# A nanobody against a Brevibacillus CbrC family protein

The starting nanobody covers a mixed surface on this CbrC family protein: an exposed tryptophan in a loop, hydrophobic side chains on neighboring strands, and stretches of accessible backbone. All structures and binding effects described here are computed predictions, not measurements.

Target: MNNLPIFKYQPNVYNIGVFKKVPVQNCSICNKETDYIYMGPFYSIDEVENVCPWCIYEGTATKQHNGVLQAAVEYKDKLLSMTYDDESNEYMYFMGYDEVEQFEDDKLVELLFRTPGYISWQEPQWLSHCDEFCAFIGYVNKSELSAMKIDLRDEELLTIKKNYGIDTLDQVSEDSGIYLFQCINCGQHRIHIDHT

Starting binder: QVQLQESGGGLVQAGGSLRLSCAASGRTYILNFMGWFRQAPGKEREFVAAVMGIGGNTYYADSVKGRFTISRDNAKNTVFLQMNSLKPEDTAVYYCAGLRPKYGGSESAWDVYWGKGTQVTVSS

A model of the two together, with the target as the first chain:
Amino acid sequence: MNNLPIFKYQPNVYNIGVFKKVPVQNCSICNKETDYIYMGPFYSIDEVENVCPWCIYEGTATKQHNGVLQAAVEYKDKLLSMTYDDESNEYMYFMGYDEVEQFEDDKLVELLFRTPGYISWQEPQWLSHCDEFCAFIGYVNKSELSAMKIDLRDEELLTIKKNYGIDTLDQVSEDSGIYLFQCINCGQHRIHIDHT
Amino acid sequence: QVQLQESGGGLVQAGGSLRLSCAASGRTYILNFMGWFRQAPGKEREFVAAVMGIGGNTYYADSVKGRFTISRDNAKNTVFLQMNSLKPEDTAVYYCAGLRPKYGGSESAWDVYWGKGTQVTVSS
Repeated sequence: MNNLPIFKYQPNVYNIGVFKKVPVQNCSICNKETDYIYMGPFYSIDEVENVCPWCIYEGTATKQHNGVLQAAVEYKDKLLSMTYDDESNEYMYFMGYDEVEQFEDDKLVELLFRTPGYISWQEPQWLSHCDEFCAFIGYVNKSELSAMKIDLRDEELLTIKKNYGIDTLDQVSEDSGIYLFQCINCGQHRIHIDHT
Repeated sequence: QVQLQESGGGLVQAGGSLRLSCAASGRTYILNFMGWFRQAPGKEREFVAAVMGIGGNTYYADSVKGRFTISRDNAKNTVFLQMNSLKPEDTAVYYCAGLRPKYGGSESAWDVYWGKGTQVTVSS
């Protein structure tokens, strides 16, 4: 079957290199032939390679390796943070000081276990808006953002000031990479930026 | 499985320019980033610049921002470092690097695939 899955929160995943087209080989999870392999983050105590798009989409890869695909996630107006714990040799999620051991929200389960993460220079963070996870659109620089005529709303600029200590995008280097998100409900754009 | 071949190094006067090239071969699709590091005599190897394999995002050490430009030709699996306004402090062996983040284990780390290096010497 040559159909490729479509990811609600990662609509551009094949165009931005999160899945890379490769010579035909067997998926390490389902042992079926694939000409795409996953190049994004996979947080597991196992080293996992050669995963096809369907094994990400269906959650079979993360289930088999007890893994997760996202690091930090904006959730319920807070940050769901991932930490590797040396003593237990496992990845754990925290909301503030409270460990989150079970995930009952279907949208969160979809994001953490069945949505490809994006490739980043520093640790990624998944953004939310309108009580929903944003879609990851892609990698842009400041010049490309301007060319797309994307103006960030005042609420987002205040968030950027809080998160990065900058007042305007003028303080971001012209060469700096920007991780571009879009709210799937209202269409507002949001950004994450690697720290200096 | 990944081989990196640098070229373009040499001797140049302060204020001059050089362009380094690095061609990648083998299983190049495993690399998320390509970039350059450098090592001066008696010093540790330091990051210079990197570019994302797809998407085009670039990253620079503070010491080279505004003077160096990294770019790539994906059709040829080749990355370039344009070095302008060179200073004697830029004298070093420049290493091409292929980079893939490791996501498993106790801490984040990188798989790094090194080239052999090319000498850049900037005279005053």

Numbering is sequential along each chain, with no antibody scheme. Replacements are always in the binder, and each mutant is compared with the parent sequence, the best design up to that point.

## The tryptophan loop and its surroundings

The first mutant combines Y59V in CDR2 with L99I in CDR3, where both original residues pack on target W121. It is computed to be strongly unfavorable. V59 still reaches the tryptophan, but I99 has no steady contact, the pose shifts, and binder F47 loses W121 too. The β-branched side chains probably enclose the indole less well.

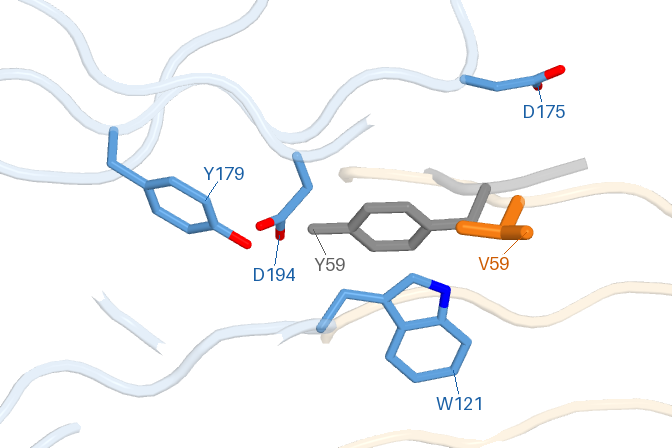
Y59V near target W121, Y179 and D194, with the old side chain gray, the new one orange and target residues blue. In every panel, a dashed line is a polar contact in that particular model; a bond that most other predictions lack is treated as absent in the text.

F33Q changes a CDR1 ring lying against target I119, S120 and W121, while G105R changes a CDR3 glycine whose backbone hydrogen-bonds to target Y91. The pair is far inferior by the score. No reliable pose emerges; either lost hydrophobic packing or added bulk could be responsible.

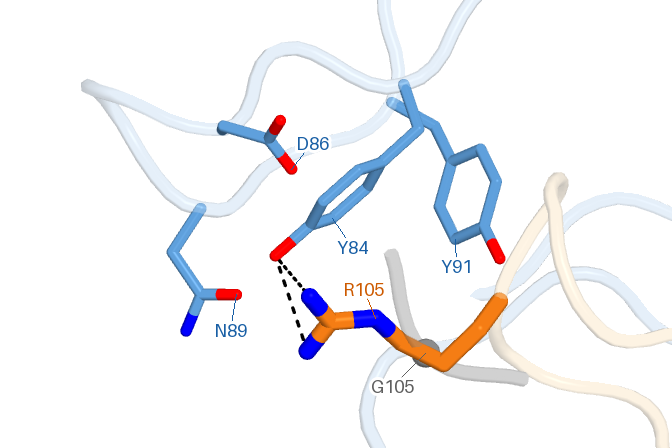
G105R near target Y84, D86, N89 and Y91.

Next come Y103F and S106Q in CDR3. The tyrosine lies along target G40 through Y43 and bonds through its backbone to Y91; the serine touches target Y84. The result is computed to be about neutral, and the parent stays. F103 retains only G40 and Q106 keeps Y84, suggesting that the tyrosine's other contacts are dispensable in this setting.

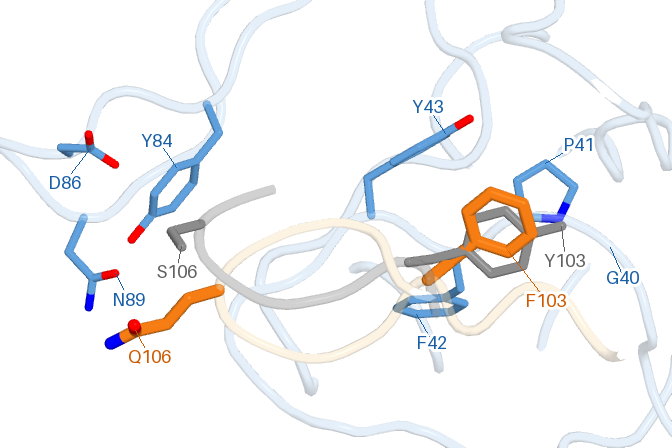
Y103F and S106Q with target G40 through Y43 and Y84.

A50L and Y59W alter two residues on target W121, accompanied by I54L at target I16 and S106L at target Y84. This mutant is inferior by the score. L50, L54 and W59 keep their partners, with W59 adding target G177, but L106 only grazes Y91 and binder F47 loses W121. Larger side chains may crowd the tryptophan's site.

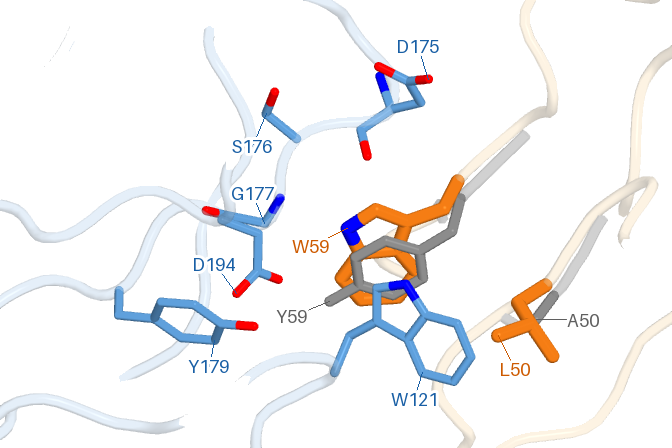
Y59W and A50L around target W121 and G177.

Y59D and S106F again change the residues touching target W121 and Y84. Together they are computed to be highly unfavorable, with no dependable pose. An aspartate offers the indole little surface and could repel nearby target D194, though F106 may contribute.

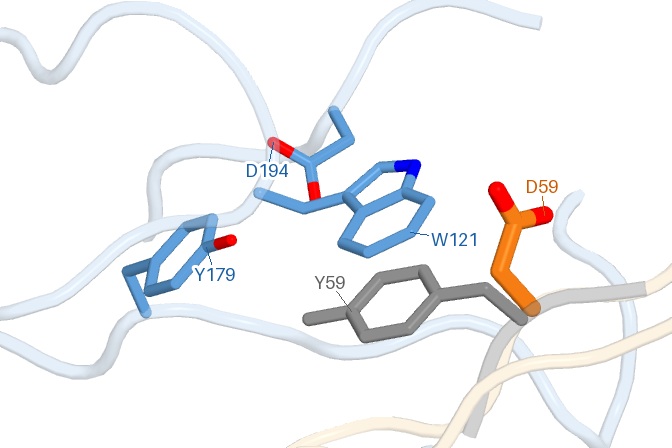
Y59D, overlaid on the parent pose, near target W121, Y179 and D194.

F33W enlarges the ring on target I119 through W121, and Y103R replaces the one along target G40 through Y43. By the score, this mutant is much inferior. R103 bonds to the backbone of target Y38 and M39, but W33 keeps only W121, and binder L99 loses that contact. The new bonds apparently cannot offset poorer packing.

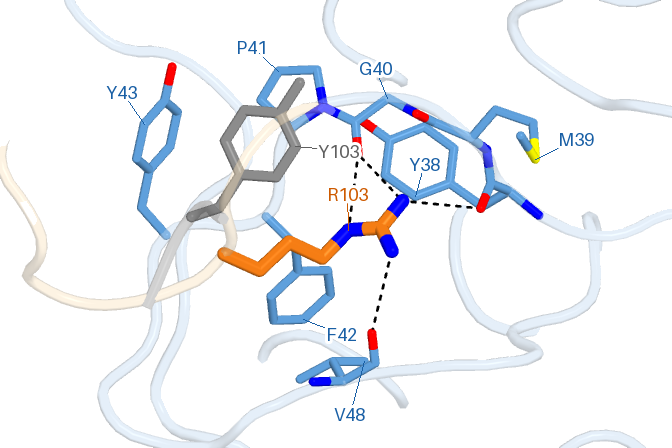
Y103R beside target Y38 through Y43 and V48.

## The flanking strands

One mutant spans all three CDRs with Y29M, M52F, G104Q and W110I. Y29 packs on target K20, V22 and I37 and bonds through its backbone to K20; M52 touches target I119 and Y139, G104 brushes F42 and S44, and W110 meets W121. The combination is computed to be very unfavorable. With no trustworthy pose, the loss cannot be traced to one position.

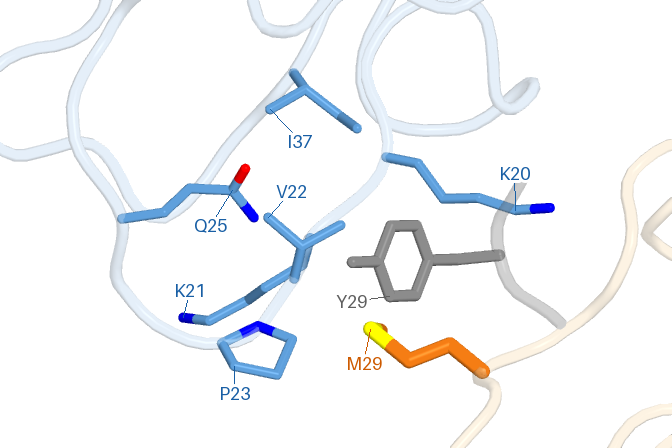
Y29M, overlaid on the parent pose, near target K20, V22, P23 and I37.

In CDR2, I54L and N57H change residues touching target I16 and G177, respectively. This mutant is superior by the score and becomes the parent. L54 stays on I16, while H57 packs on target Y139 and G177 through Y179 and hydrogen-bonds to the backbone of V140 and I178. An imidazole combines a flat face with polar nitrogens, which plausibly suits this strand edge, although its effect is not isolated.

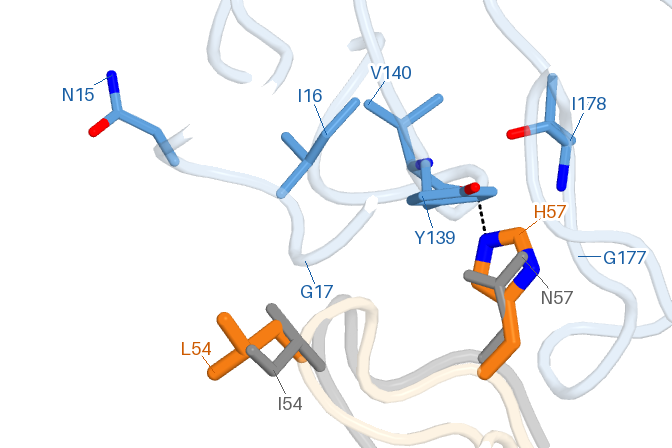
N57H and I54L with target I16, Y139, V140, G177 and I178.

G55S alters a glycine grazing target Y139, and K102G removes a lysine with no steady partner. The pair is computed to be unfavorable. S55 packs on Y139, but binder H57 loses its bond and packing to target I178, so the serine may be displacing its neighbor.

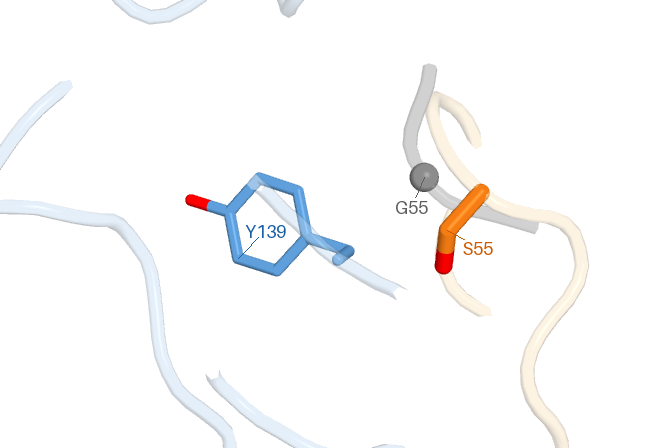
G55S beside target Y139.

G55S, at target Y139, is then paired with Y29Q, which removes the ring from target K20, V22 and I37. The mutant is markedly inferior by the score. The pose moves, Q29 merely brushes target M39, and binder L54 leaves I16. Glutamine probably cannot cover this hydrophobic patch.

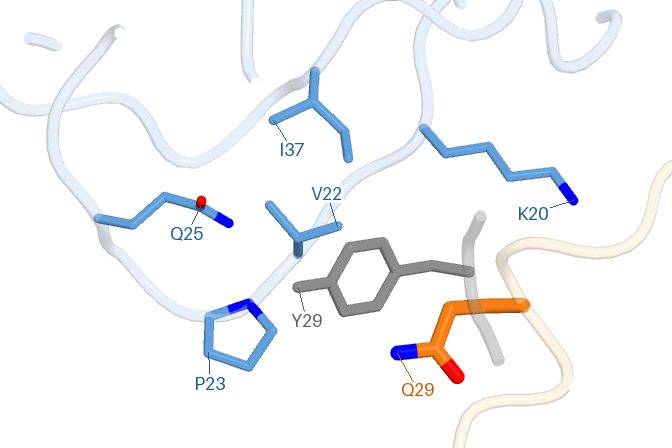
Y29Q near target K20, V22, P23 and I37.

R27Q, F33M, H57W and Y59W come together. R27 lightly touches target E49 and N50, F33 and Y59 flank target W121, and H57 holds the strand edge around target V140. They are computed to be strongly unfavorable, and no convincing pose is found. Two added indoles may be too bulky for CDR2.

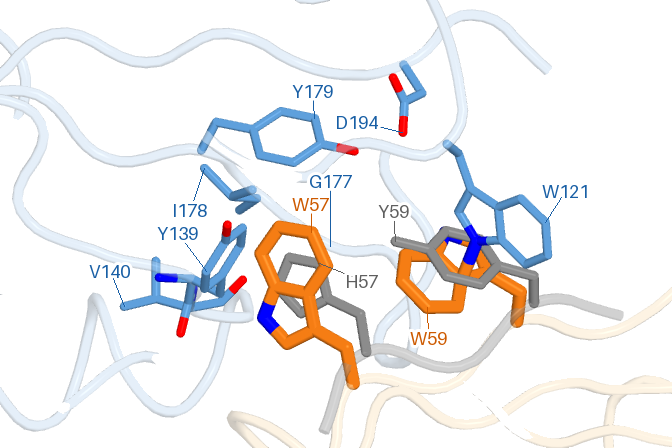
H57W and Y59W near target W121, Y139, V140 and I178.

## The methionine loop and adjoining contacts

L54P changes the contact with target I16, Y103I changes the ring along target G40 through Y43, and K102G and D111Y replace residues without steady partners. The mutant is superior by the score, and all four carry forward.

In the shifted pose, P54 meets target I119 and Y139, I103 packs on target P41 and P124, and Y111 skims W121. G102 forms a backbone-to-backbone bond with target M39, and binder R100 gains a salt bridge to target E47, while binder L99 and W110 leave W121. Glycine may let CDR3 settle closer, but K102G also appeared in an inferior mutant, so context probably matters.

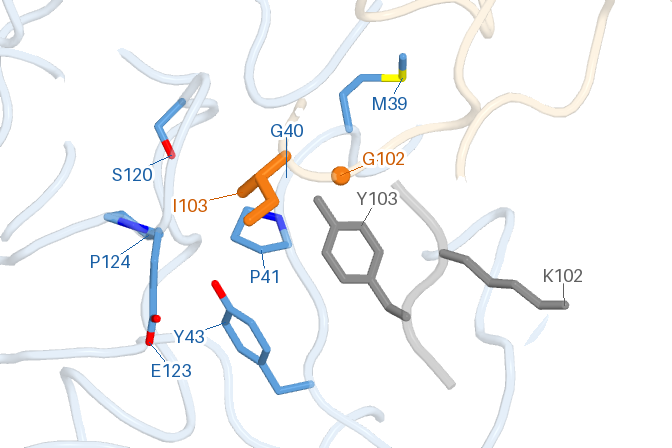
Y103I and K102G with target M39, P41 and P124, the old binder overlaid on the new pose.

Y29W and F33L change the CDR1 rings, now on target K20, V22 and P23 and on target I119 and W121, respectively. The computed effect is severely unfavorable. W29 loses K20, L33 loses I119, and binder G102 no longer bonds to M39. These rings may help seat the whole binder.

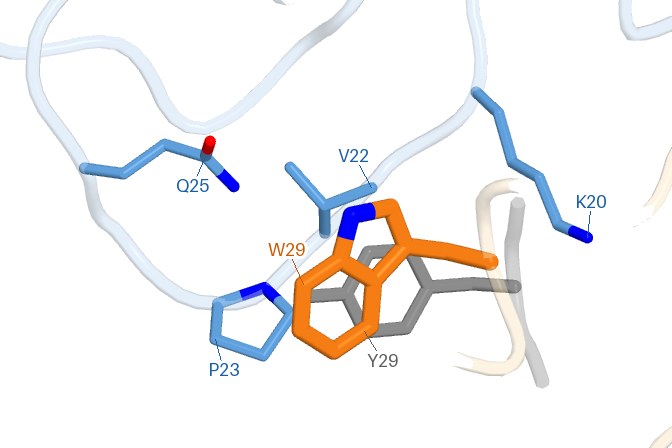
Y29W with target K20, V22, P23 and Q25.

G53L fills out a position with no steady contact, while R100K changes the partner of target E47. This pair is computed to be favorable and becomes the parent. K100 keeps the salt bridge and L53 still has no steady partner, so the contacts do not explain the gain.

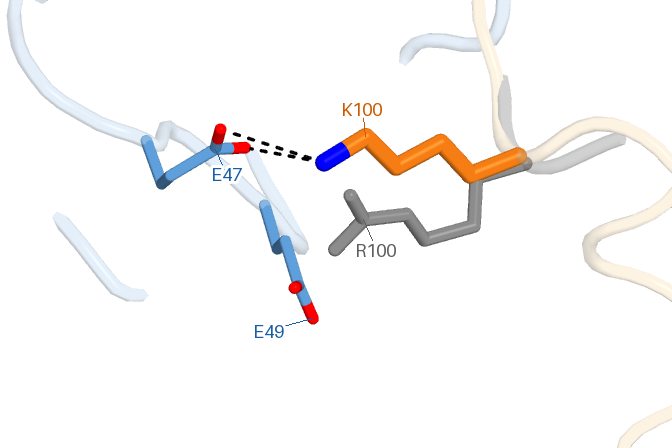
R100K near target E47 and E49.

P101G removes a ring packed on target M39, and G105P replaces a glycine now bonded to the backbone of target W121. The result is inferior by the score. G101 loses M39, P105 only brushes W121, and the binder's K100 salt bridge and G102 bond to M39 disappear. Moving the proline probably reshapes CDR3.

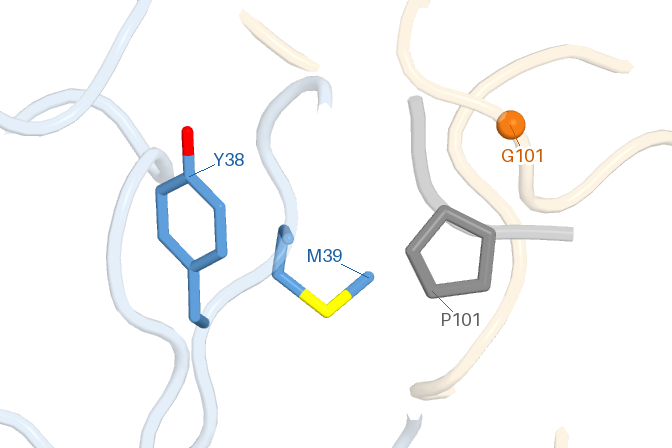
P101G beside target Y38 and M39.

H57Y changes the residue bonded to target V140, and I103L the one on target P41 and P124. This mutant is computed to be very unfavorable. Y57 makes new bonds to target E144 and the Y139 backbone but loses the V140 bond; L103 moves to target E123, and binder G102 releases M39. The added contacts seem to come at the expense of overall fit.

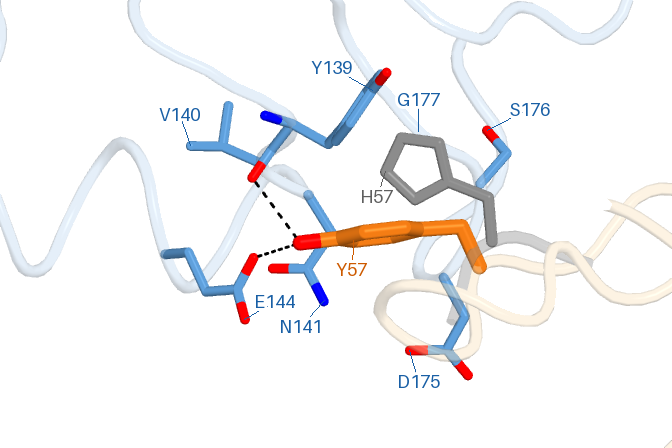
H57Y with target Y139, V140, N141, E144 and G177.

L31V shortens a residue grazing target K20 and M39, alongside F33Q at target I119 and W121. By the score, the pair is inferior. V31 keeps its light contacts, whereas Q33 loses I119, again suggesting a need for phenylalanine there.

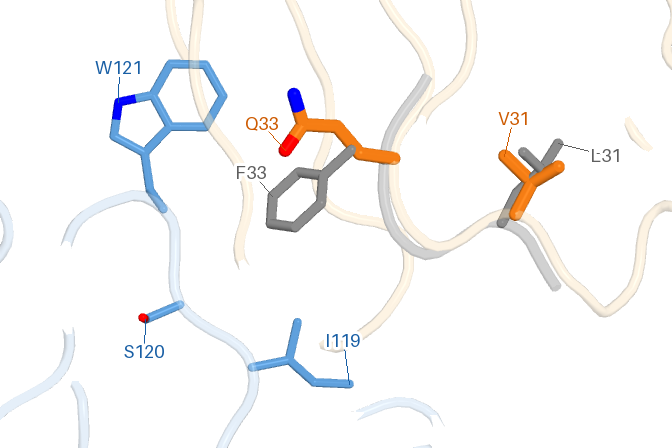
F33Q and L31V, with target I119, S120 and W121.

G102Y and I103S replace the glycine bonded to target M39 and the isoleucine on target P41 and P124. They are computed to be unfavorable. Y102 bonds to target E47 and S103 to the backbone of target D46 and V48, but binder K100 loses its salt bridge and binder G104 its bond to S120. The loop appears to trade its arrangement for a poorer one.

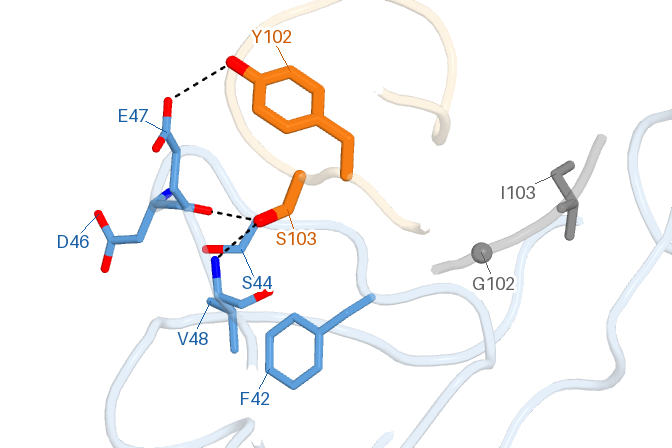
I103S and G102Y with target F42, D46, E47 and V48, the old binder overlaid on the new pose.

## What the target wants

The best design carries G53L, I54P, N57H, R100K, K102G, Y103I and D111Y. It is far superior to the start by the score, with a confidently predicted interface.

Final binder: QVQLQESGGGLVQAGGSLRLSCAASGRTYILNFMGWFRQAPGKEREFVAAVMLPGGHTYYADSVKGRFTISRDNAKNTVFLQMNSLKPEDTAVYYCAGLKPGIGGSESAWYVYWGKGTQVTVSS

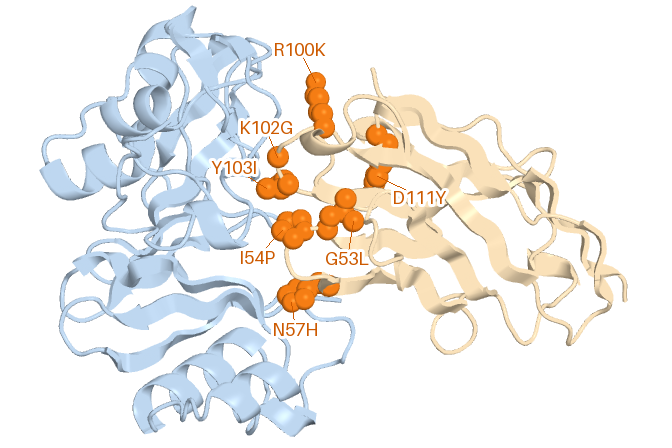
The final complex, target pale blue and binder pale orange, with side chains that differ from the start as orange spheres.

The predictions favor enclosing target W121 with binder F33, F47, a small A50 and Y59, which also hydrogen-bonds to target D194. Target I119 takes hydrophobic packing from binder F33, M52 and P54. On the flanks, binder Y29 covers target K20, V22, P23 and I37, and binder H57 supplies a compact polar ring for the V140 backbone.

In CDR3, they favor a positive charge at 100 facing target E47, proline at 101 on target M39, and isoleucine at 103 against target P41 and P124. Glycines at 102, 104 and 105 pair with the target backbone at M39, S120 and W121.

The changes to avoid are replacing the binder's Y29, F33 or Y59, enlarging H57, or filling in those glycines. Every replacement was tested alongside others, so these preferences are inferences, but extra contacts repeatedly fail to improve the prediction when existing packing or backbone bonds are lost.